The starting design is an 86-residue minibinder that lays a β-sheet and a long, acidic loop against a largely helical surface of zeta toxin from Burkholderiaceae.

Target sequence: MIDVSAPLMSHNHLYRHVRDVVGVRGLAVVGVGRAGERGFQMLYRFADACDRLEACGINVIFVYPKESVRHVFDAASIRAARYRQKECLFLDEGGRFFRKPIHTKSLRAIYLDNGMQPNATTDVTLLDETWDELLRAFFAKIIGRCLH

Starting binder sequence: MSRLDRFLNRLVAEGEALPYEEVVDLDEDDDYVIYEADSGLVAFYAPRPPRQLSIIDDATGANYVYTAPAVLDEADEVAAEADRAR

Predicted structure:
Amino acid sequence: MIDVSAPLMSHNHLYRHVRDVVGVRGLAVVGVGRAGERGFQMLYRFADACDRLEACGINVIFVYPKESVRHVFDAASIRAARYRQKECLFLDEGGRFFRKPIHTKSLRAIYLDNGMQPNATTDVTLLDETWDELLRAFFAKIIGRCLH
Amino acid sequence: MSRLDRFLNRLVAEGEALPYEEVVDLDEDDDYVIYEADSGLVAFYAPRPPRQLSIIDDATGANYVYTAPAVLDEADEVAAEADRAR
Repeated sequence: MIDVSAPLMSHNHLYRHVRDVVGVRGLAVVGVGRAGERGFQMLYRFADACDRLEACGINVIFVYPKESVRHVFDAASIRAARYRQKECLFLDEGGRFFRKPIHTKSLRAIYLDNGMQPNATTDVTLLDETWDELLRAFFAKIIGRCLH
Repeated sequence: MSRLDRFLNRLVAEGEALPYEEVVDLDEDDDYVIYEADSGLVAFYAPRPPRQLSIIDDATGANYVYTAPAVLDEADEVAAEADRAR
């Protein structure tokens, strides 16, 4: 599903691996297909959900395809000040991080446990307005699992 | 409150959110910039074709889209000021 050895490039132009960003209770990875503006809107829609996950020890990262490189790295993407100090925006520059491509106007959420093993996944279409409710439900399920 | 905050708040107060199916998003190939207001509004502004200003309320997901030249001409001024202040 994911190649944890594949490098990701942060919005700060630094290479990272899953090991560098995994939290004490795991990592939520939100992979975004080619989705344009809609794919960046989700960063702002989920700020509160990200805060809840991180309070539980689950770090959150957003991984964009190489086709979105302009907006991930240009000054506008860096101006997303709520994420500037927290390194959470990444580019799958090499295209090797996701084993199966993510469709256009879609996203894939994956929970990795603290051993970096995939534990849960969901695919969501951004063409359907329920996308944020579905993604929030996925995160709530992960939080519930981790509080055992 | 910044000129950006006042501008975006005014547009949202005067406008109506579009139904989800009616929103036409900017694409990866479009030349847009993201602006964040302290109020929780986020704008995606493309000053060149397809020239448009999209505003989202990040708490609700409501989308507002503006293409009228008068609005976009003001957006140019607001964006230029925001860019200089940063």

On the sheet, binder residues I34, V42, F44 and I56 cover the target helix that carries E37, F40, Q41 and Y44. In the loop, binder D25 pairs with target R38 and K105, binder E28 nestles against target residues 34 to 36, and binder Y32 lies against target E37 and H71. All structures here are predicted, and each effect on binding is a computational judgment of the modelled interface, not a measurement.

## Design 1: G61I

With G61I, the binder scores far below the starting design. G61, in the fourth strand, only grazes target R45, and with isoleucine there the binder cannot be placed with confidence. A branched side chain may not fit, or the backbone may need glycine's flexibility.

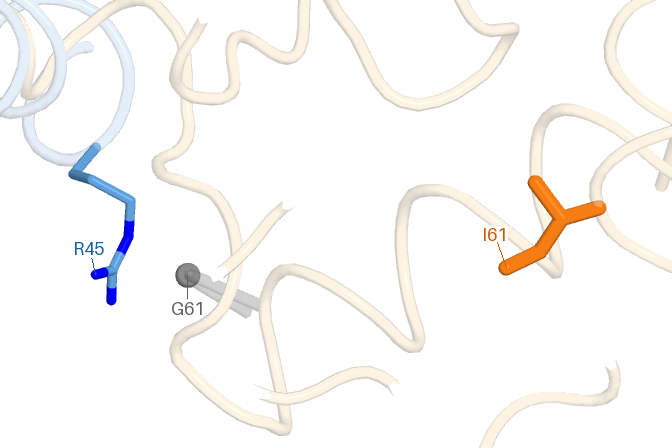
G61I near target R45, with the variant laid onto the earlier pose; the old residue is gray, the new one orange and the target blue. Only one of the repeated predictions is pictured each time, with dashes for its possible hydrogen bonds; the text counts only contacts that most of the models share.

## Design 2: D83R

D83R is predicted to be tolerated, scoring about level with the start. Neither side chain makes a lasting target contact from this position in the binder's second helix, which probably explains why reversing the charge matters little. A hydrogen bond from binder E36 to target Y44 disappears at no apparent cost. The mutation is not kept.

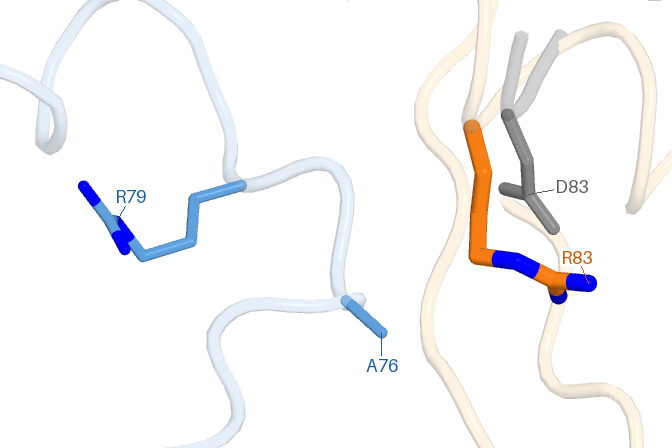
D83R, with target A76 and R79.

## Design 3: I34F

I34F makes a poorer predicted binder than the start. Isoleucine in the first strand rests on target F40 and Y44, whereas phenylalanine touches F40 and I78. The binder loop also loses contacts with target R70 and H71, suggesting that the larger ring shifts its neighbours.

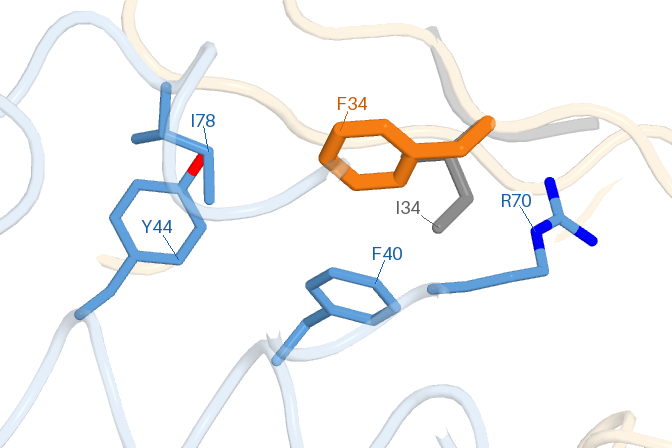
I34F among target F40, Y44, R70 and I78, with the old binder laid onto the new pose.

## Design 4: E28L

The loop mutation E28L is predicted to bind worse than the start. Glutamate hydrogen-bonds to target S68 and to the backbone of target A35 and G36. A leucine side chain can form no such bonds, a likely reason for the loss, although the variant yields no reliable pose to inspect.

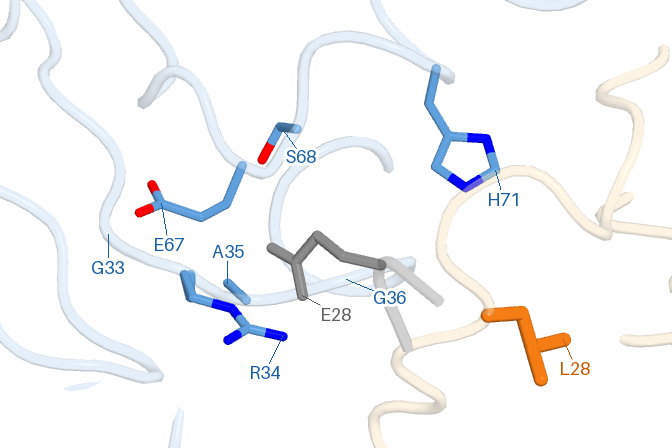
E28L laid onto the earlier pose, near target R34, A35, G36 and S68.

## Design 5: Y32W

Y32W scores above the start and becomes the best design so far. At the end of the binder loop, tryptophan keeps tyrosine's contacts with target E37 and H71, reaches G36 and F40 as well, and hydrogen-bonds to H71 through its backbone. The broader indole appears to fill this site more completely, outweighing the loss of packing between binder E28 and target A35. W32 is carried forward.

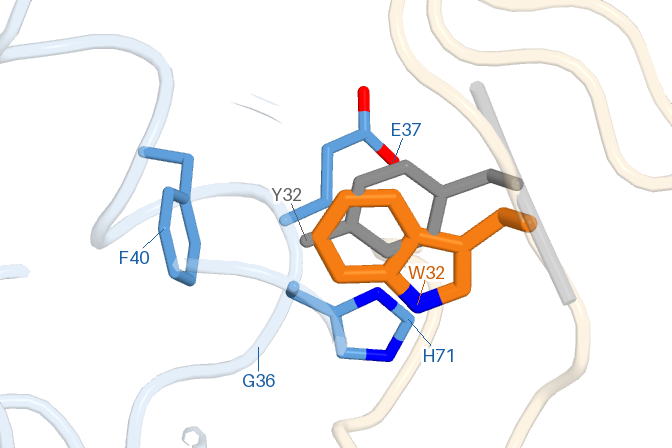
Y32W, with target G36, E37, F40 and H71.

## Design 6: V33G

Adding V33G leaves predicted binding about the same. Although this first-strand position lies between the binder's interface residues W32 and I34, neither valine nor glycine consistently touches the target. Being next to the interface in sequence does not make a side chain part of it. Valine stays.

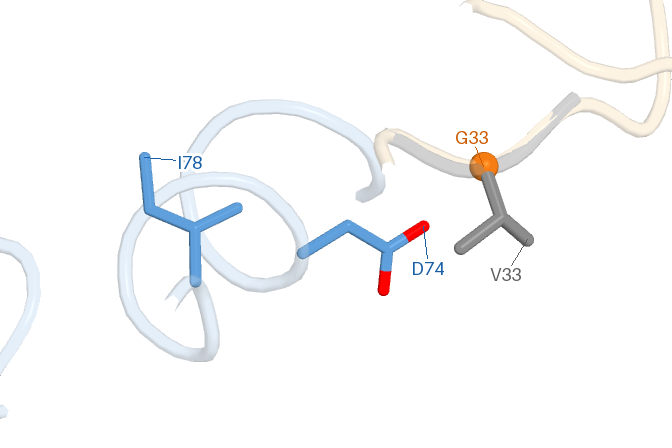
V33G, with target D74 and I78.

## Design 7: D58Y

D58Y scores about level with the Y32W design and is not adopted. From a loop after the binder's third strand, both residues lean on target Y44 and hydrogen-bond to target R45 through the backbone, a bond that needs no particular side chain. Tyrosine's extra packing against R45 brings no evident benefit.

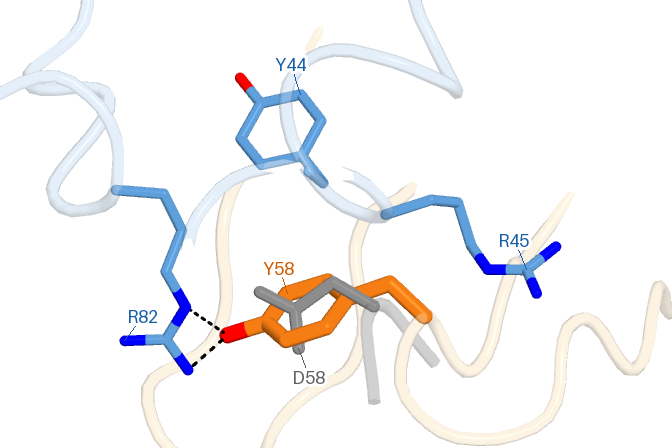
D58Y, with target Y44, R45 and R82.

## Design 8: F44D

F44D is predicted to be severely damaging relative to the best design so far. Binder F44 projects from the second strand onto target E37, F40 and Q41, and with aspartate no dependable pose emerges. The mutation removes a large nonpolar surface and would put a negative charge near target E37, both plausible penalties.

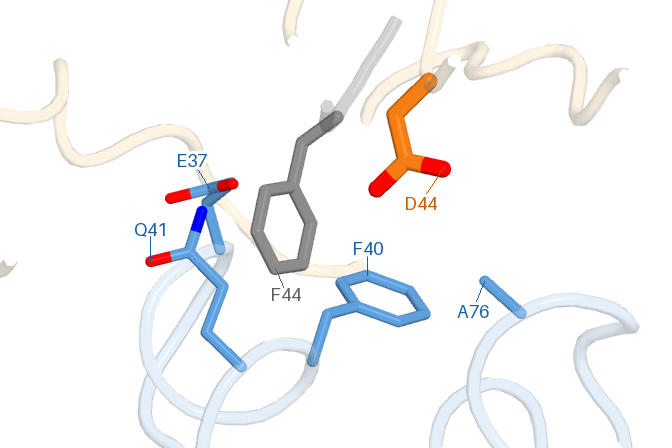
F44D, with target E37, F40 and Q41.

## Design 9: W32A

W32A scores far below the best design so far. A methyl group cannot span target G36, E37, F40 and H71 as the indole does, and the binder's placement becomes uncertain. This supports the view that the ring at position 32 anchors the loop.

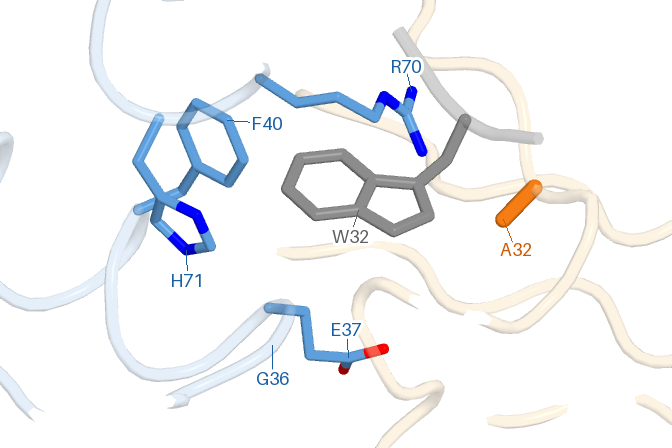
W32A, with target G36, E37, F40 and H71.

## Design 10: F44H

The F44H variant is a poorer predicted binder than the Y32W design. Histidine still touches target E37 and F40 and adds hydrogen bonds to target E37 and Y44, but gives up Q41. Elsewhere, the salt bridge from binder D31 to target R70 is lost. New hydrogen bonds apparently do not compensate for a smaller, more polar ring.

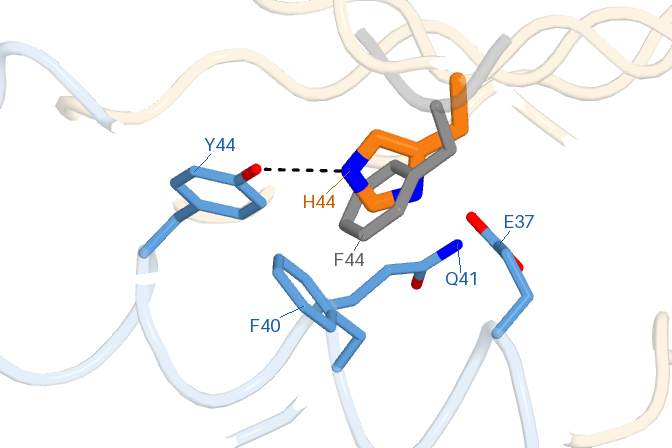
F44H, with target E37, F40, Q41 and Y44.

## Design 11: I34W

I34W is predicted to bind worse than the best design so far. Tryptophan retains the contacts that isoleucine now makes with target F40, Y44 and I78 and adds L43, so the contacts alone do not explain the result. Together with I34F, it suggests that this site prefers a compact aliphatic side chain to an aromatic one.

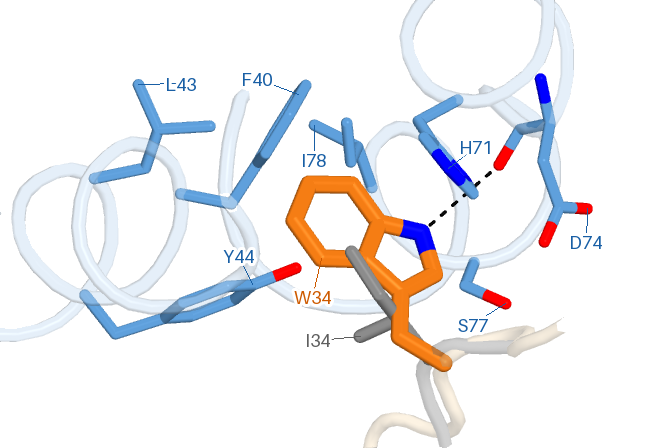
I34W, with target F40, L43, Y44 and I78.

## Design 12: D25Y

D25Y is predicted to be advantageous, making D25Y/Y32W the best design so far. In the binder loop, aspartate forms salt bridges with target R38 and K105 but also sits near the like charge of target E37. Tyrosine gives up those bridges and packs against both E37 and R38, while binder Y20 loses its hold on R38. Relief of repulsion and the ring's packing may both contribute. Y25 is carried forward.

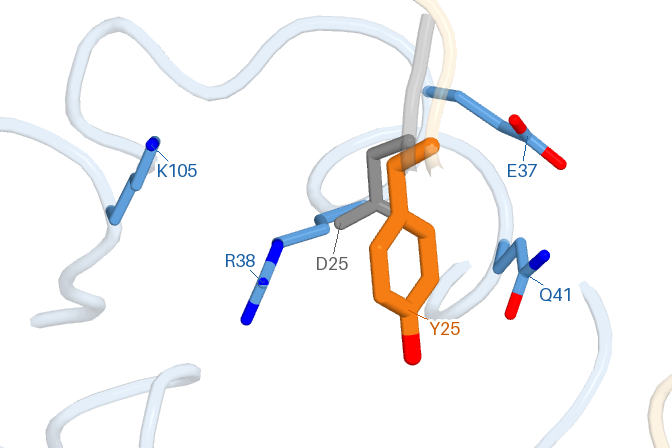
D25Y, with target E37, R38, Q41 and K105.

## Design 13: E28Y

With E28Y, the binder scores far below D25Y/Y32W. Tyrosine still touches target R34 and E67, but glutamate's hydrogen bonds to target S68 and the G36 backbone vanish, as does the neighbouring salt bridge from binder D29 to target R34. As with leucine, nonpolar surface seems a poor substitute for a well-placed carboxylate.

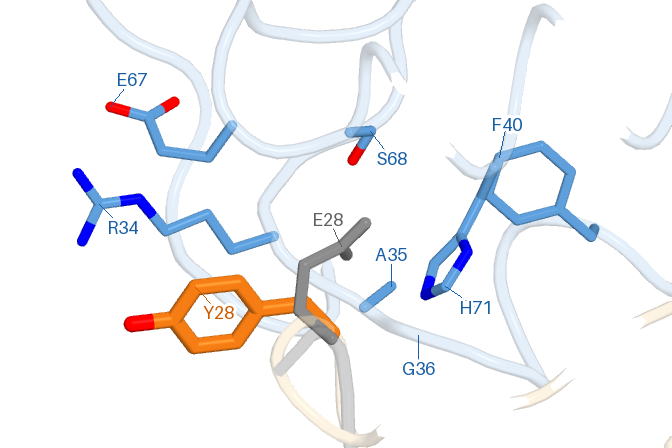
E28Y, with target R34, G36, E67 and S68.

## Design 14: Y20E

Y20E gives a poorer predicted binder than the best design so far. This loop tyrosine lies against a separate target patch formed by D128, E129 and W131, and hydrogen-bonds to W131 and the L126 backbone. Glutamate loses these contacts and brings a negative charge near target E129, so it probably suits this acidic patch in neither shape nor charge.

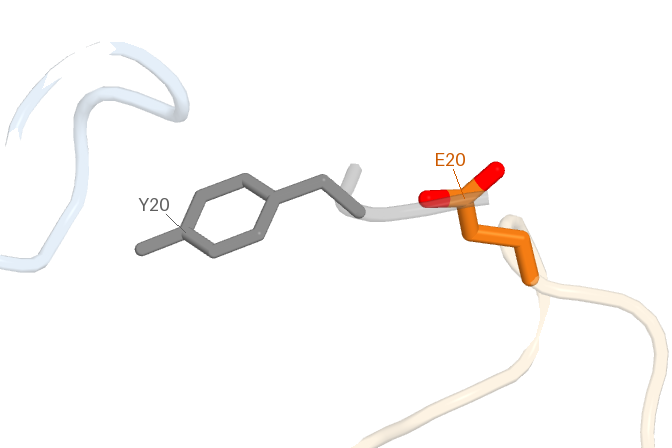
Y20E, with the old binder laid onto the new pose and no target residue close enough to be drawn.

## Design 15: E36F

E36F is predicted to bind far worse than the best design so far. In that design, this first-strand glutamate merely rests against target A80, and the variant has no trustworthy pose. So modest a contact does not explain so large a loss, though the ring may be too bulky for the space.

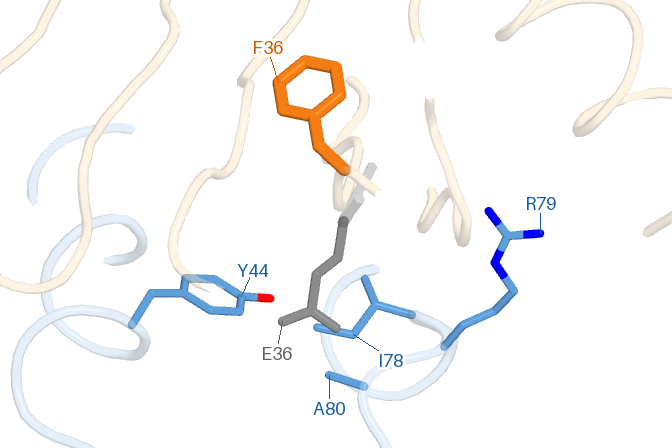
E36F laid onto the earlier pose, near target Y44, I78, R79 and A80.

## Design 16: W32L

Compared with D25Y/Y32W, W32L is predicted to be highly damaging. Leucine keeps contact with target E37 but not with G36, F40 or H71, and binder E28 loses its hydrogen bond to the target G36 backbone. Hydrophobicity alone appears insufficient where a broad, flat ring can bridge several residues.

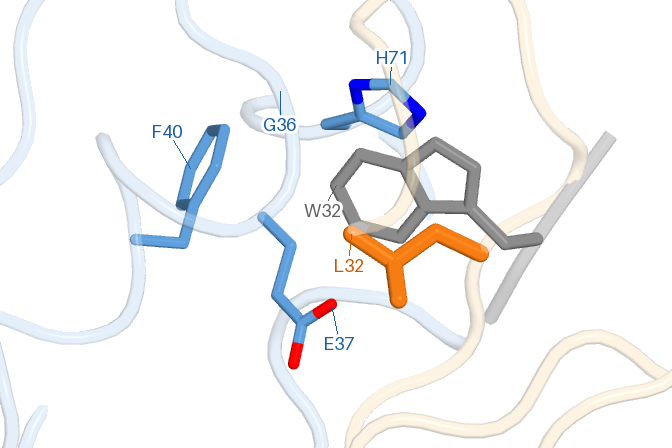
W32L, with target G36, E37, F40 and H71.

## Design 17: F44T

F44T scores far below the best design so far. Threonine touches and hydrogen-bonds to target E37 but no longer reaches target F40, Q41 or Y44. As with aspartate and histidine, the likely cost is the loss of phenylalanine's nonpolar cover over the target helix.

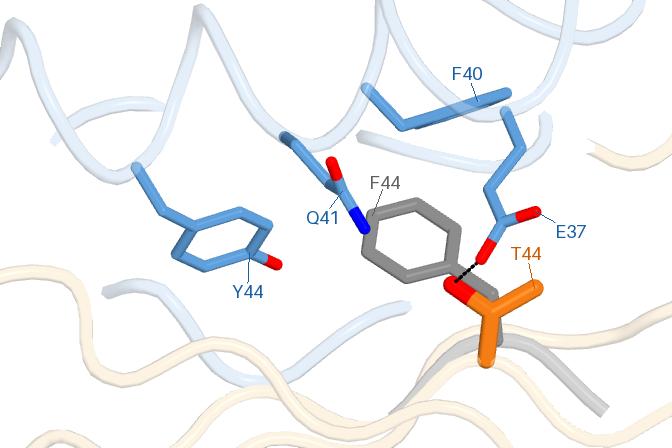
F44T, with target E37, F40, Q41 and Y44.

## Design 18: Y25Q

The Y25Q variant is a far poorer predicted binder than D25Y/Y32W. Glutamine still lies against target E37 and R38 and even hydrogen-bonds to the R38 backbone, but binder A59 and N63 lose their hydrogen bonds to target R45 and Q41, respectively. Since glutamine is also uncharged, tyrosine probably contributes through its ring and not simply through neutrality.

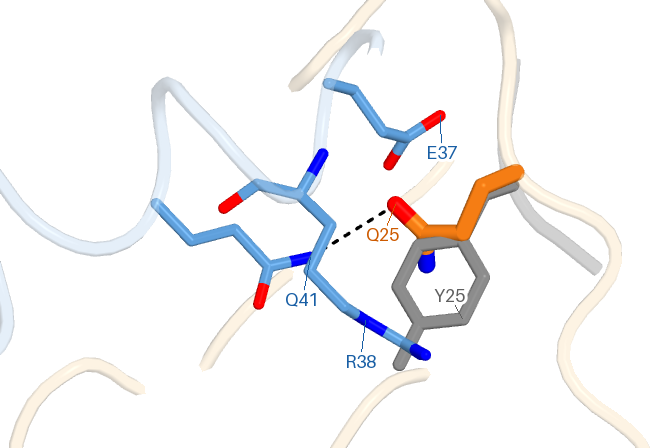
Y25Q, with target E37, R38 and Q41.

## What the target asks of a binder

The best design overall is D25Y/Y32W, which has a confidently modelled interface and is predicted to bind far better than the start.

Final binder sequence: MSRLDRFLNRLVAEGEALPYEEVVYLDEDDDWVIYEADSGLVAFYAPRPPRQLSIIDDATGANYVYTAPAVLDEADEVAAEADRAR

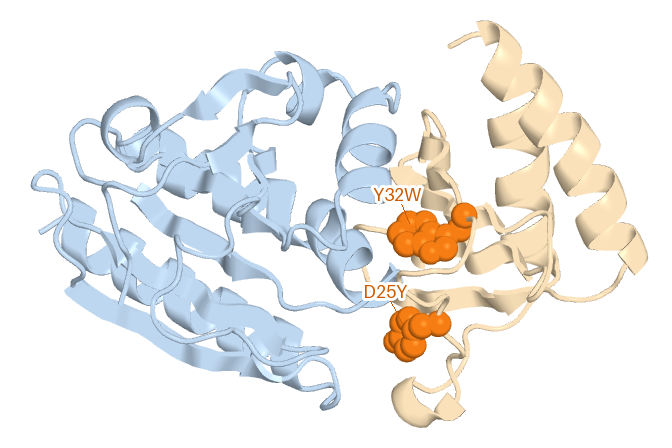
The final complex, with the target pale blue, the binder pale orange and the side chains introduced by D25Y/Y32W as orange spheres.

The predictions favor a binder that surrounds the target's G36 to Y44 segment with aromatic side chains. Among the residues tried, the best are tryptophan at binder position 32, spanning target G36, E37, F40 and H71; phenylalanine at 44, covering the helix face; and tyrosine at 25, lying against target E37 and R38. Around this core, they favor compact isoleucine at 34, glutamate at 28 to hydrogen-bond with target S68 and the G36 backbone, and tyrosine at 20 for the patch around target W131.

They disfavor smaller or more polar replacements for those aromatics, rings at binder positions 34 and 36, hydrophobic substitutes for E28, and bulk in place of G61. Negative charge close to target E37 or E129 also appears best avoided, while the mutations tried at binder positions 33, 58 and 83 make little difference. An added contact or hydrogen bond does not by itself improve predicted binding; the side chain's size and chemistry must also suit its site.